Nanobody substitutions against a Legionella formaldehyde-activating enzyme

The target is the glutathione-dependent formaldehyde-activating enzyme of Legionella israelensis: MSSPIDGQCLCKKVQYKLHAEPKAVGCCYCKSCQIKSGSDHIVYLAFEHDAVTLEGEIKWYTSIGDSGLLKQHGFCPECGANLFAKPEHWSHLLIVYAGSLIDSSNYAPKTNLCVKDAPKWSCMNESLISFEGNPG

The starting binder is a nanobody, numbered sequentially rather than by an antibody scheme: QVQLVESGGGLVQAGGSLRLSCAASGFTDNVHVAAWYRQAPGKEREWVAAIFVLFGETKYADSVKGRFTISRDNAKNTVYLQMNSLKPEDTAVYYCYVATTDDYWGQGTQVTVSA

The site on the target includes the stretch from E21 to V25, the neighbouring K110 and T111, and a largely nonpolar surface formed by W90, L93, I129, F131 and P135. The binder meets it mainly through its three loops, CDR1, CDR2 and CDR3. All structures and binding effects here are computed predictions, with no laboratory measurement behind them. Each step modifies the reference, meaning the best design so far, and is compared with it.

Step 1. In the binder's CDR1, N30 hydrogen-bonds to the backbone of target E21 and P22 and lies against K23. In CDR3, D103 forms a salt bridge with target K110. What follows from N30D and D103P together?

Prediction: The variant ranks far worse and is dropped. It cannot be placed reliably on the target. Aspartate brings negative charge near E21 and lacks asparagine's hydrogen-bond donor, while proline cannot form the salt bridge, so either could be responsible.

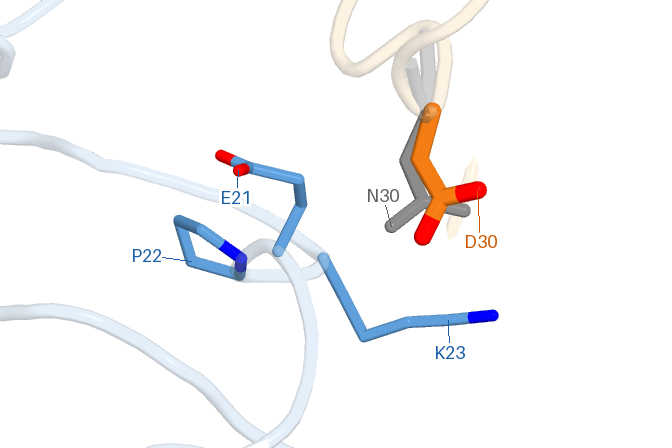
N30D, laid onto the reference pose by target E21, P22 and K23, with the old side chain gray, the new one orange and target residues blue. The close-ups each come from a single predicted structure, whose polar contacts are dashed; the text goes by what most predictions agree on, which may be fewer bonds.

Step 2. The binder's H32 in CDR1 touches target A24, V25 and K110, and F52 in CDR2 touches A24, T111, F131 and P135. How does the pair H32F and F52I fare?

Prediction: The ranking is about level, and the reference stays. F32 adds contact with target P22 and K23, whereas the smaller I52 keeps only F131. A gain at one position may offset a loss at the other.

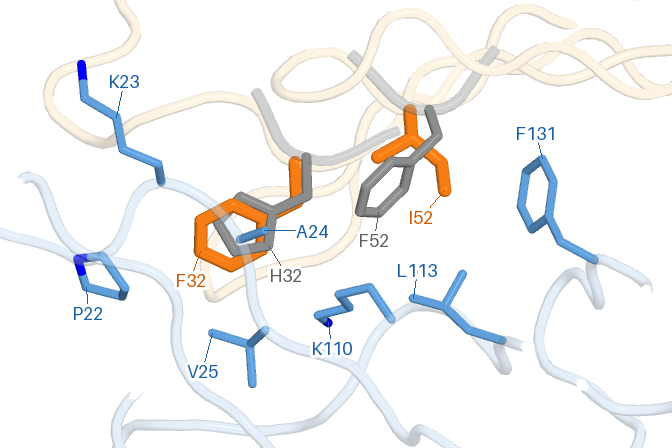
H32F and F52I, with target P22 to V25, K110 and F131.

Step 3. Binder N30 has its hydrogen bonds to the backbone of target E21 and P22, while D102 in CDR3 only grazes K110. What do N30P and D102N do?

Prediction: The modelled interaction gets stronger, and both substitutions enter the reference. P30 gives up the hydrogen bonds but stays against target K23, and binder H32 now bonds to the P22 backbone and touches K23. N102 remains peripheral. Proline may hold CDR1 in a helpful shape, though its effect cannot be separated from the removal of charge at 102.

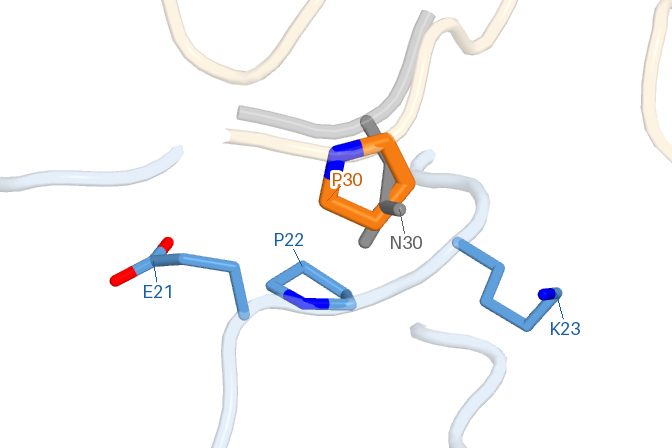
N30P beside target E21, P22 and K23.

Step 4. In the reference, T101 of CDR3 hydrogen-bonds to target E21 and, through its backbone, to K110. What is the effect of T101I?

Prediction: There is little change by the score, so threonine stays. Isoleucine loses the E21 bond, keeps the backbone bond and rests against target Y107. Nonpolar contact seems roughly to compensate for the missing hydroxyl.

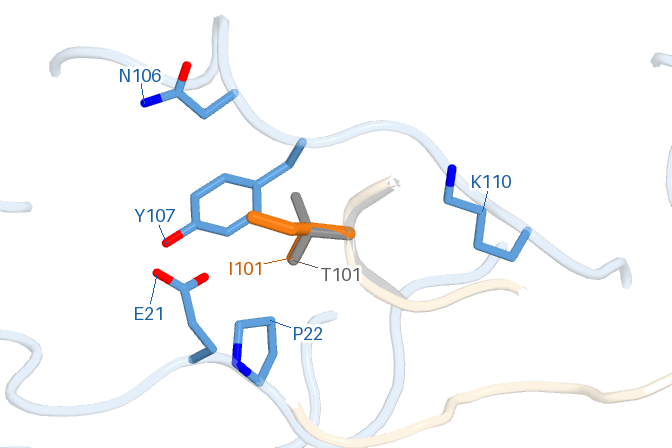
T101I among target E21, Y107 and K110.

Step 5. In CDR1, D29 touches target E21, which carries the same charge, and P30 touches K23. Where do D29S and P30G leave the design?

Prediction: It is far inferior by the score, and neither is kept. S29 still touches E21, but G30 has no lasting contact, and binder T101 loses its bonds to target E21 and K110. Swapping rigid proline for flexible glycine may loosen the loop, although the serine could also contribute.

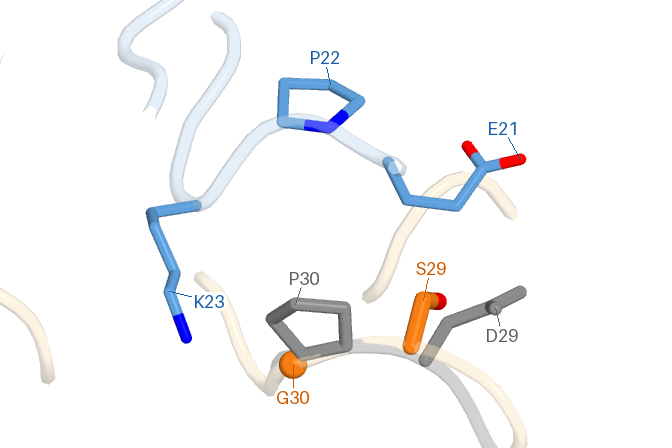
D29S and P30G near target E21, P22 and K23.

Step 6. L54, in the binder's CDR2, sits against target K23 and L93. What happens with L54Y?

Prediction: This design ranks far worse and is set aside. No dependable binding arrangement emerges. A long, rigid aromatic side chain probably fits poorly in the space that leucine occupies.

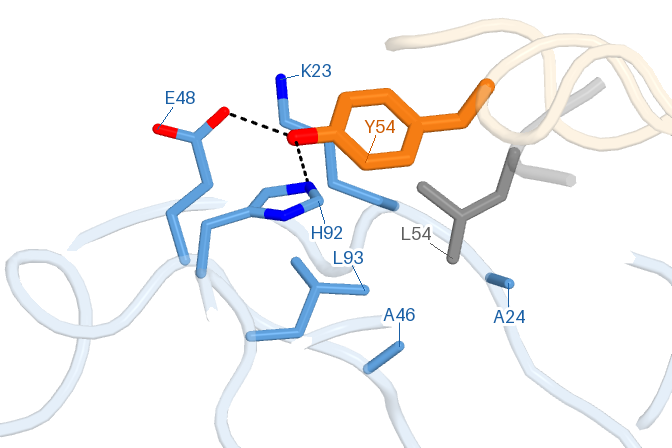
L54Y with target K23, A24, A46 and L93.

Step 7. Binder A35, at the end of CDR1, is only marginally in contact with target I129, and L54 meets K23 and L93. How do A35P and L54M compare with the reference?

Prediction: They rank far worse, and both are discarded. The position of the binder becomes uncertain. Proline may disrupt the strand around residue 35, or flexible methionine may fit less well than branched leucine. The pair does not reveal which.

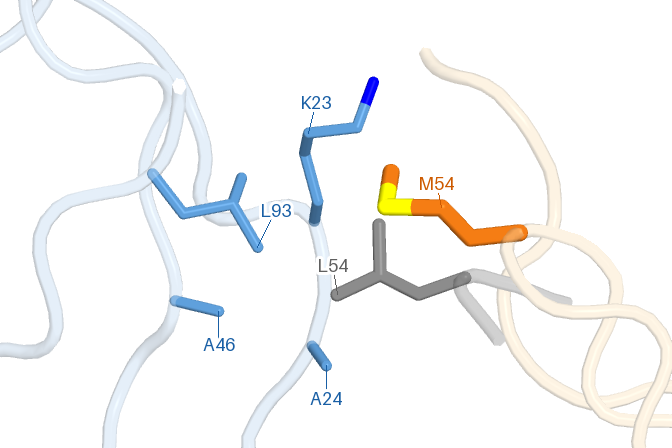
L54M, laid onto the reference pose near target K23, A24, A46 and L93.

Step 8. T58 in CDR2 just brushes target F131. What does T58N bring?

Prediction: The modelled interaction gets weaker, so T58 remains. N58 makes no consistent contact, while binder H32 loses target V25, V33 loses T111, and K59 loses a salt bridge to E132. The slight contact at 58 hardly explains this. Threonine suits strands and may support the local backbone.

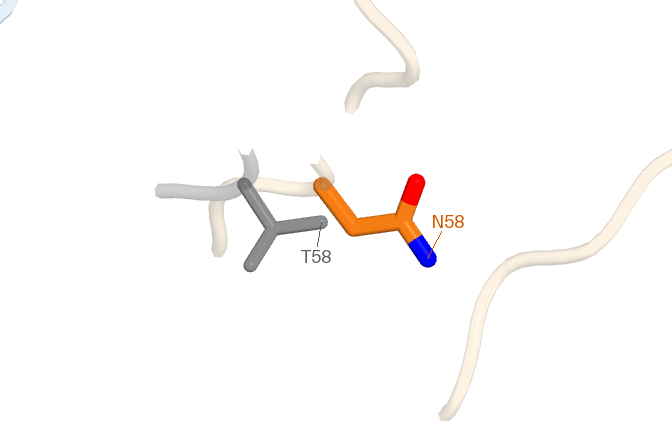
T58N, with no target residue near enough to be drawn.

Step 9. Binder D29 lies by target E21. K59 in CDR2 hydrogen-bonds to the S130 backbone, touches F131 and pairs with E132. What comes of D29E and K59H?

Prediction: The combination is far inferior by the score and is not adopted. E29 still puts negative charge beside E21, and H59 retains only the F131 contact. Histidine is shorter than lysine and mostly uncharged, which may explain the lost polar contacts, but D29E could share the blame.

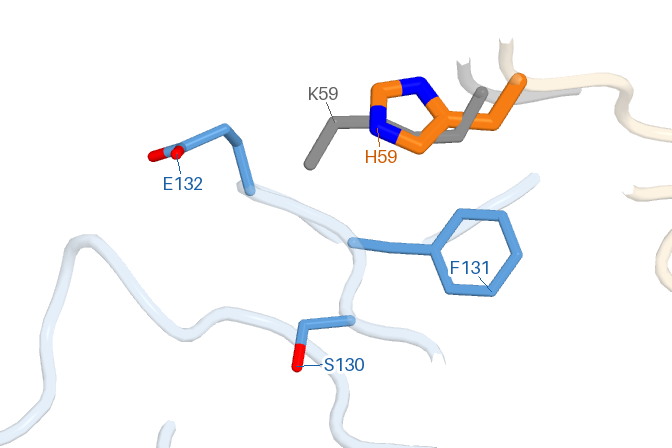
K59H next to target S130, F131 and E132.

Step 10. Binder K59 still engages target S130, F131 and E132. What about K59L alone?

Prediction: The modelled interaction gets much weaker, and lysine is retained. Like histidine, leucine touches F131 but makes neither the hydrogen bond nor the salt bridge. Binder E57 gains a bond to the target's G136 backbone, apparently too little to compensate. Both results suggest that lysine's charged tip matters.

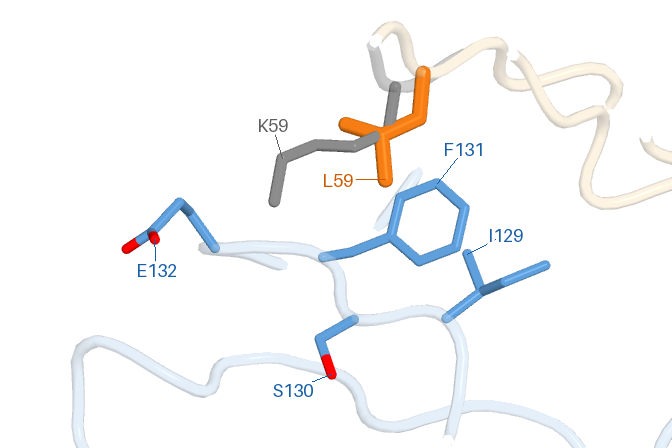
K59L with target I129, S130, F131 and E132.

Step 11. V33 in CDR1 rests against target T111. How does V33Q rank?

Prediction: It ranks better and becomes the reference. Glutamine hydrogen-bonds to the backbone of target K110, which valine's side chain cannot do. Binder F52 gains contact with target I129, and F55 with L113 and F131, although H32 loses V25 and A50 draws back from I129. The new bond plausibly helps seat the CDR2 rings on the nonpolar surface.

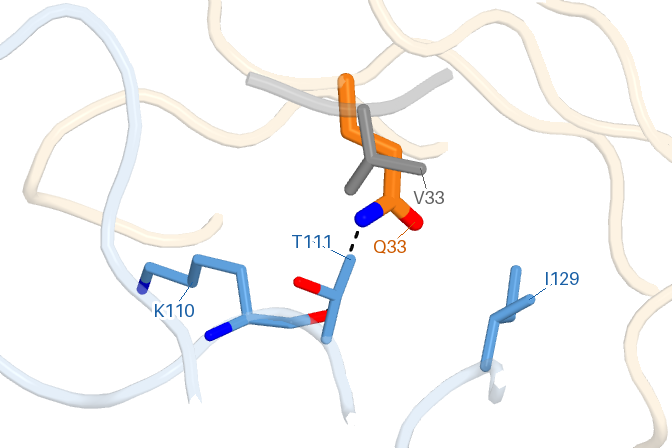
V33Q near target K110, T111 and I129.

Step 12. Binder D103 holds its salt bridge to target K110. What results from D103L?

Prediction: The variant is far inferior by the score, so aspartate stays. No trustworthy model of the complex is obtained. Leucine offers the lysine no opposite charge, and since this substitution is made alone, it points to the importance of the salt bridge. The same loss may have contributed in step 1.

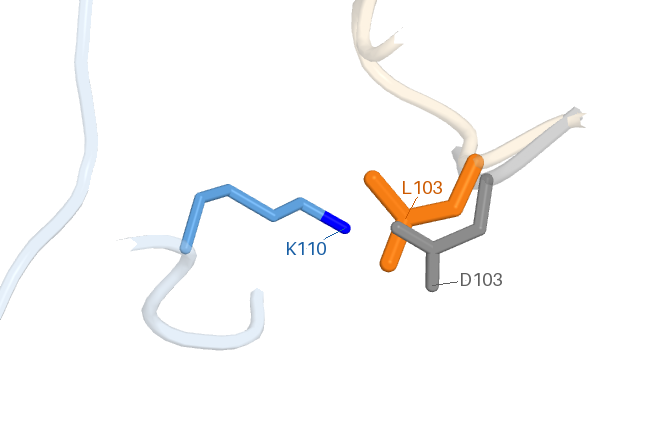
D103L, laid onto the reference pose beside target K110.

Step 13. A50 in CDR2 now makes only glancing contact with target I129. What does A50G do?

Prediction: The design ranks far worse, and alanine is kept. The binder's placement is no longer well defined. So faint a contact does not account for this. Glycine may instead destabilise the strand leading into CDR2.

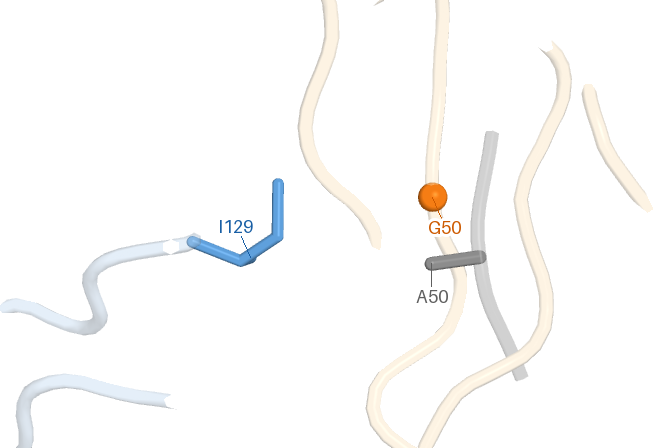
A50G by target I129.

Step 14. F55 in CDR2 nestles among target W90, L113, F131 and P135. What is the outcome of F55W?

Prediction: The modelled interaction is essentially unchanged, and F55 remains. Tryptophan keeps W90 and P135 and reaches target Y44, but gives up L113 and F131. This surface appears to accept either aromatic side chain, with no net benefit from the larger one.

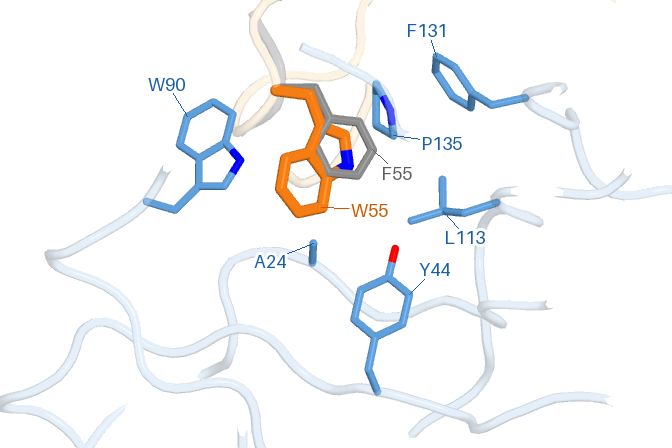
F55W among target Y44, W90, L113, F131 and P135.

Step 15. With binder F55 in the same contact with target W90, L113, F131 and P135, how does F55R fare?

Prediction: It ranks far worse and is not carried forward. The model finds no convincing way to dock it. Arginine is large, like tryptophan, but its charge is probably costly among these nonpolar residues.

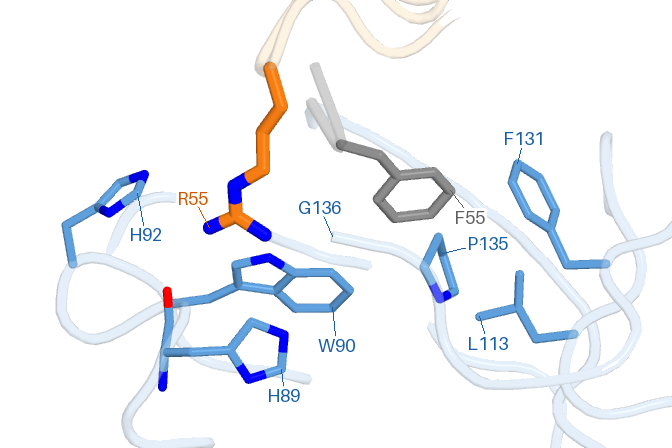
F55R, laid onto the reference pose near target W90, L113, F131 and P135.

Step 16. D29 in CDR1 still touches target E21. What follows from D29G?

Prediction: The variant is superior by the score and becomes the reference. G29 has no persistent target contact, and no other contacts change. Removing an acid near E21 may help, though the two charges have not been especially close since step 11. Glycine may also ease the turn before P30. The result hints that P30G was the costly substitution in step 5, but serine at 29 is never tested alone.

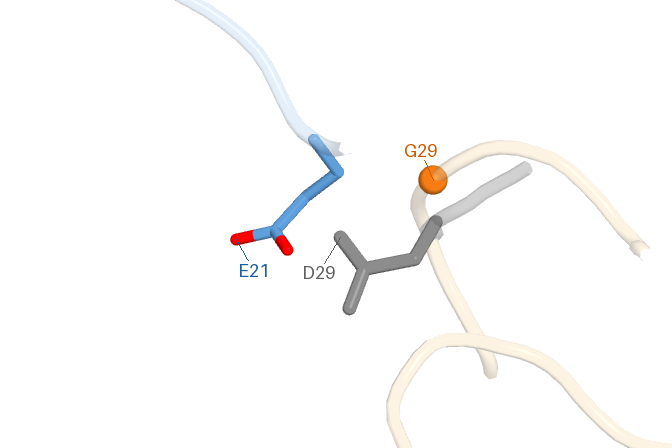
D29G beside target E21.

Step 17. Binder L54 now lies against target A24 and L93. What is the effect of L54P?

Prediction: The modelled interaction gets much weaker, so leucine stays. Proline only skims K23 and A24 and misses L93. Contacts shift nearby, with binder F52 trading target I129 for A24 and W90, and F55 losing L113. Proline probably lacks the reach and also reshapes the loop. Along with tyrosine, it suggests a demand for leucine's particular size and shape.

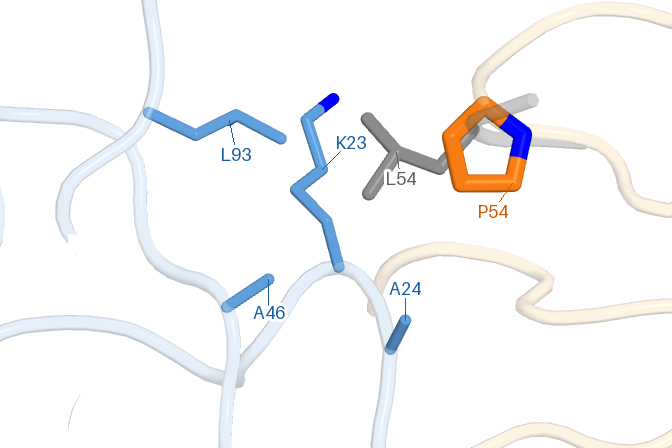
L54P with target K23, A24, A46 and L93.

Step 18. H32 in CDR1 hydrogen-bonds to the backbone of target P22 and lies along P22, K23 and A24. Y97 in CDR3 lightly touches K110. What do H32R and Y97T produce?

Prediction: The pair ranks far worse and is dropped. The predicted complex is too uncertain to show new contacts. Arginine would bring positive charge near target K23 and K110, and losing tyrosine's ring could remove support for CDR3. Neither effect is isolated.

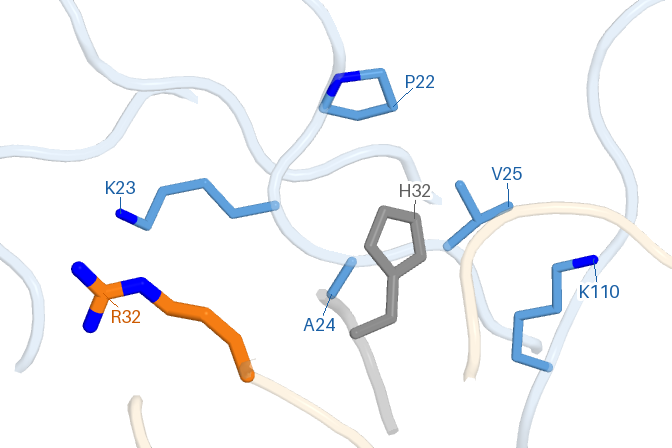
H32R, laid onto the reference pose along target P22 to V25 and K110.

The best design overall is the one from step 16, carrying D29G, N30P, V33Q and D102N. It ranks far better than the start, and its interface is predicted with confidence.

Its sequence is: QVQLVESGGGLVQAGGSLRLSCAASGFTGPVHQAAWYRQAPGKEREWVAAIFVLFGETKYADSVKGRFTISRDNAKNTVYLQMNSLKPEDTAVYYCYVATTNDYWGQGTQVTVSA

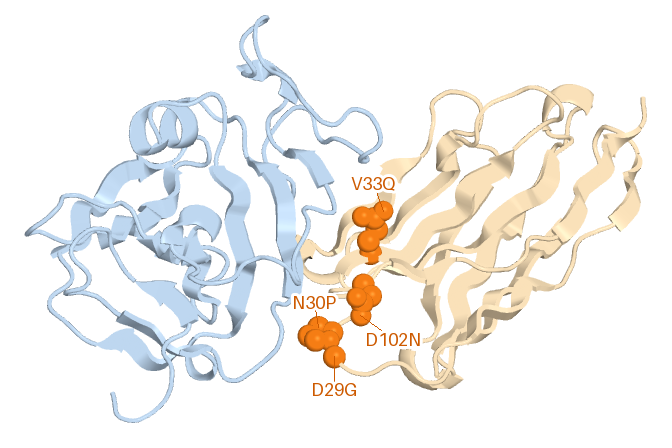
The whole final complex, with the target pale blue, the binder pale orange and the side chains that differ from the start as orange spheres.

For this target, the predictions favor a nonpolar CDR2 flanked by polar anchors. Binder F52 covers target T111, I129 and F131, with framework W47 also against I129. Position 54 favors leucine against target A24 and L93, and position 55 an aromatic ring, phenylalanine or tryptophan, against W90 and P135. Alongside them, binder E57 bonds to the target's G136 backbone, and position 59 favors a lysine that reaches the backbone of S130.

Target K110 is the other focus. The favored binder offers it aspartate at 103 for a salt bridge, glutamine at 33 for a bond to its backbone, and a backbone hydrogen bond from 101, where threonine and isoleucine do about equally well. Along target E21 to A24, the preferred CDR1 has glycine at 29, proline at 30 and a ring at 32, where histidine also bonds to the P22 backbone. The evidence for 30 and 32 comes only from paired substitutions.

The predictions argue against removing the binder's charges at 59 or 103, putting arginine at 55, or placing tyrosine or proline at 54. They also caution against treating binder A50 and T58 as free positions, since changing either lowers the ranking even though they scarcely touch the target.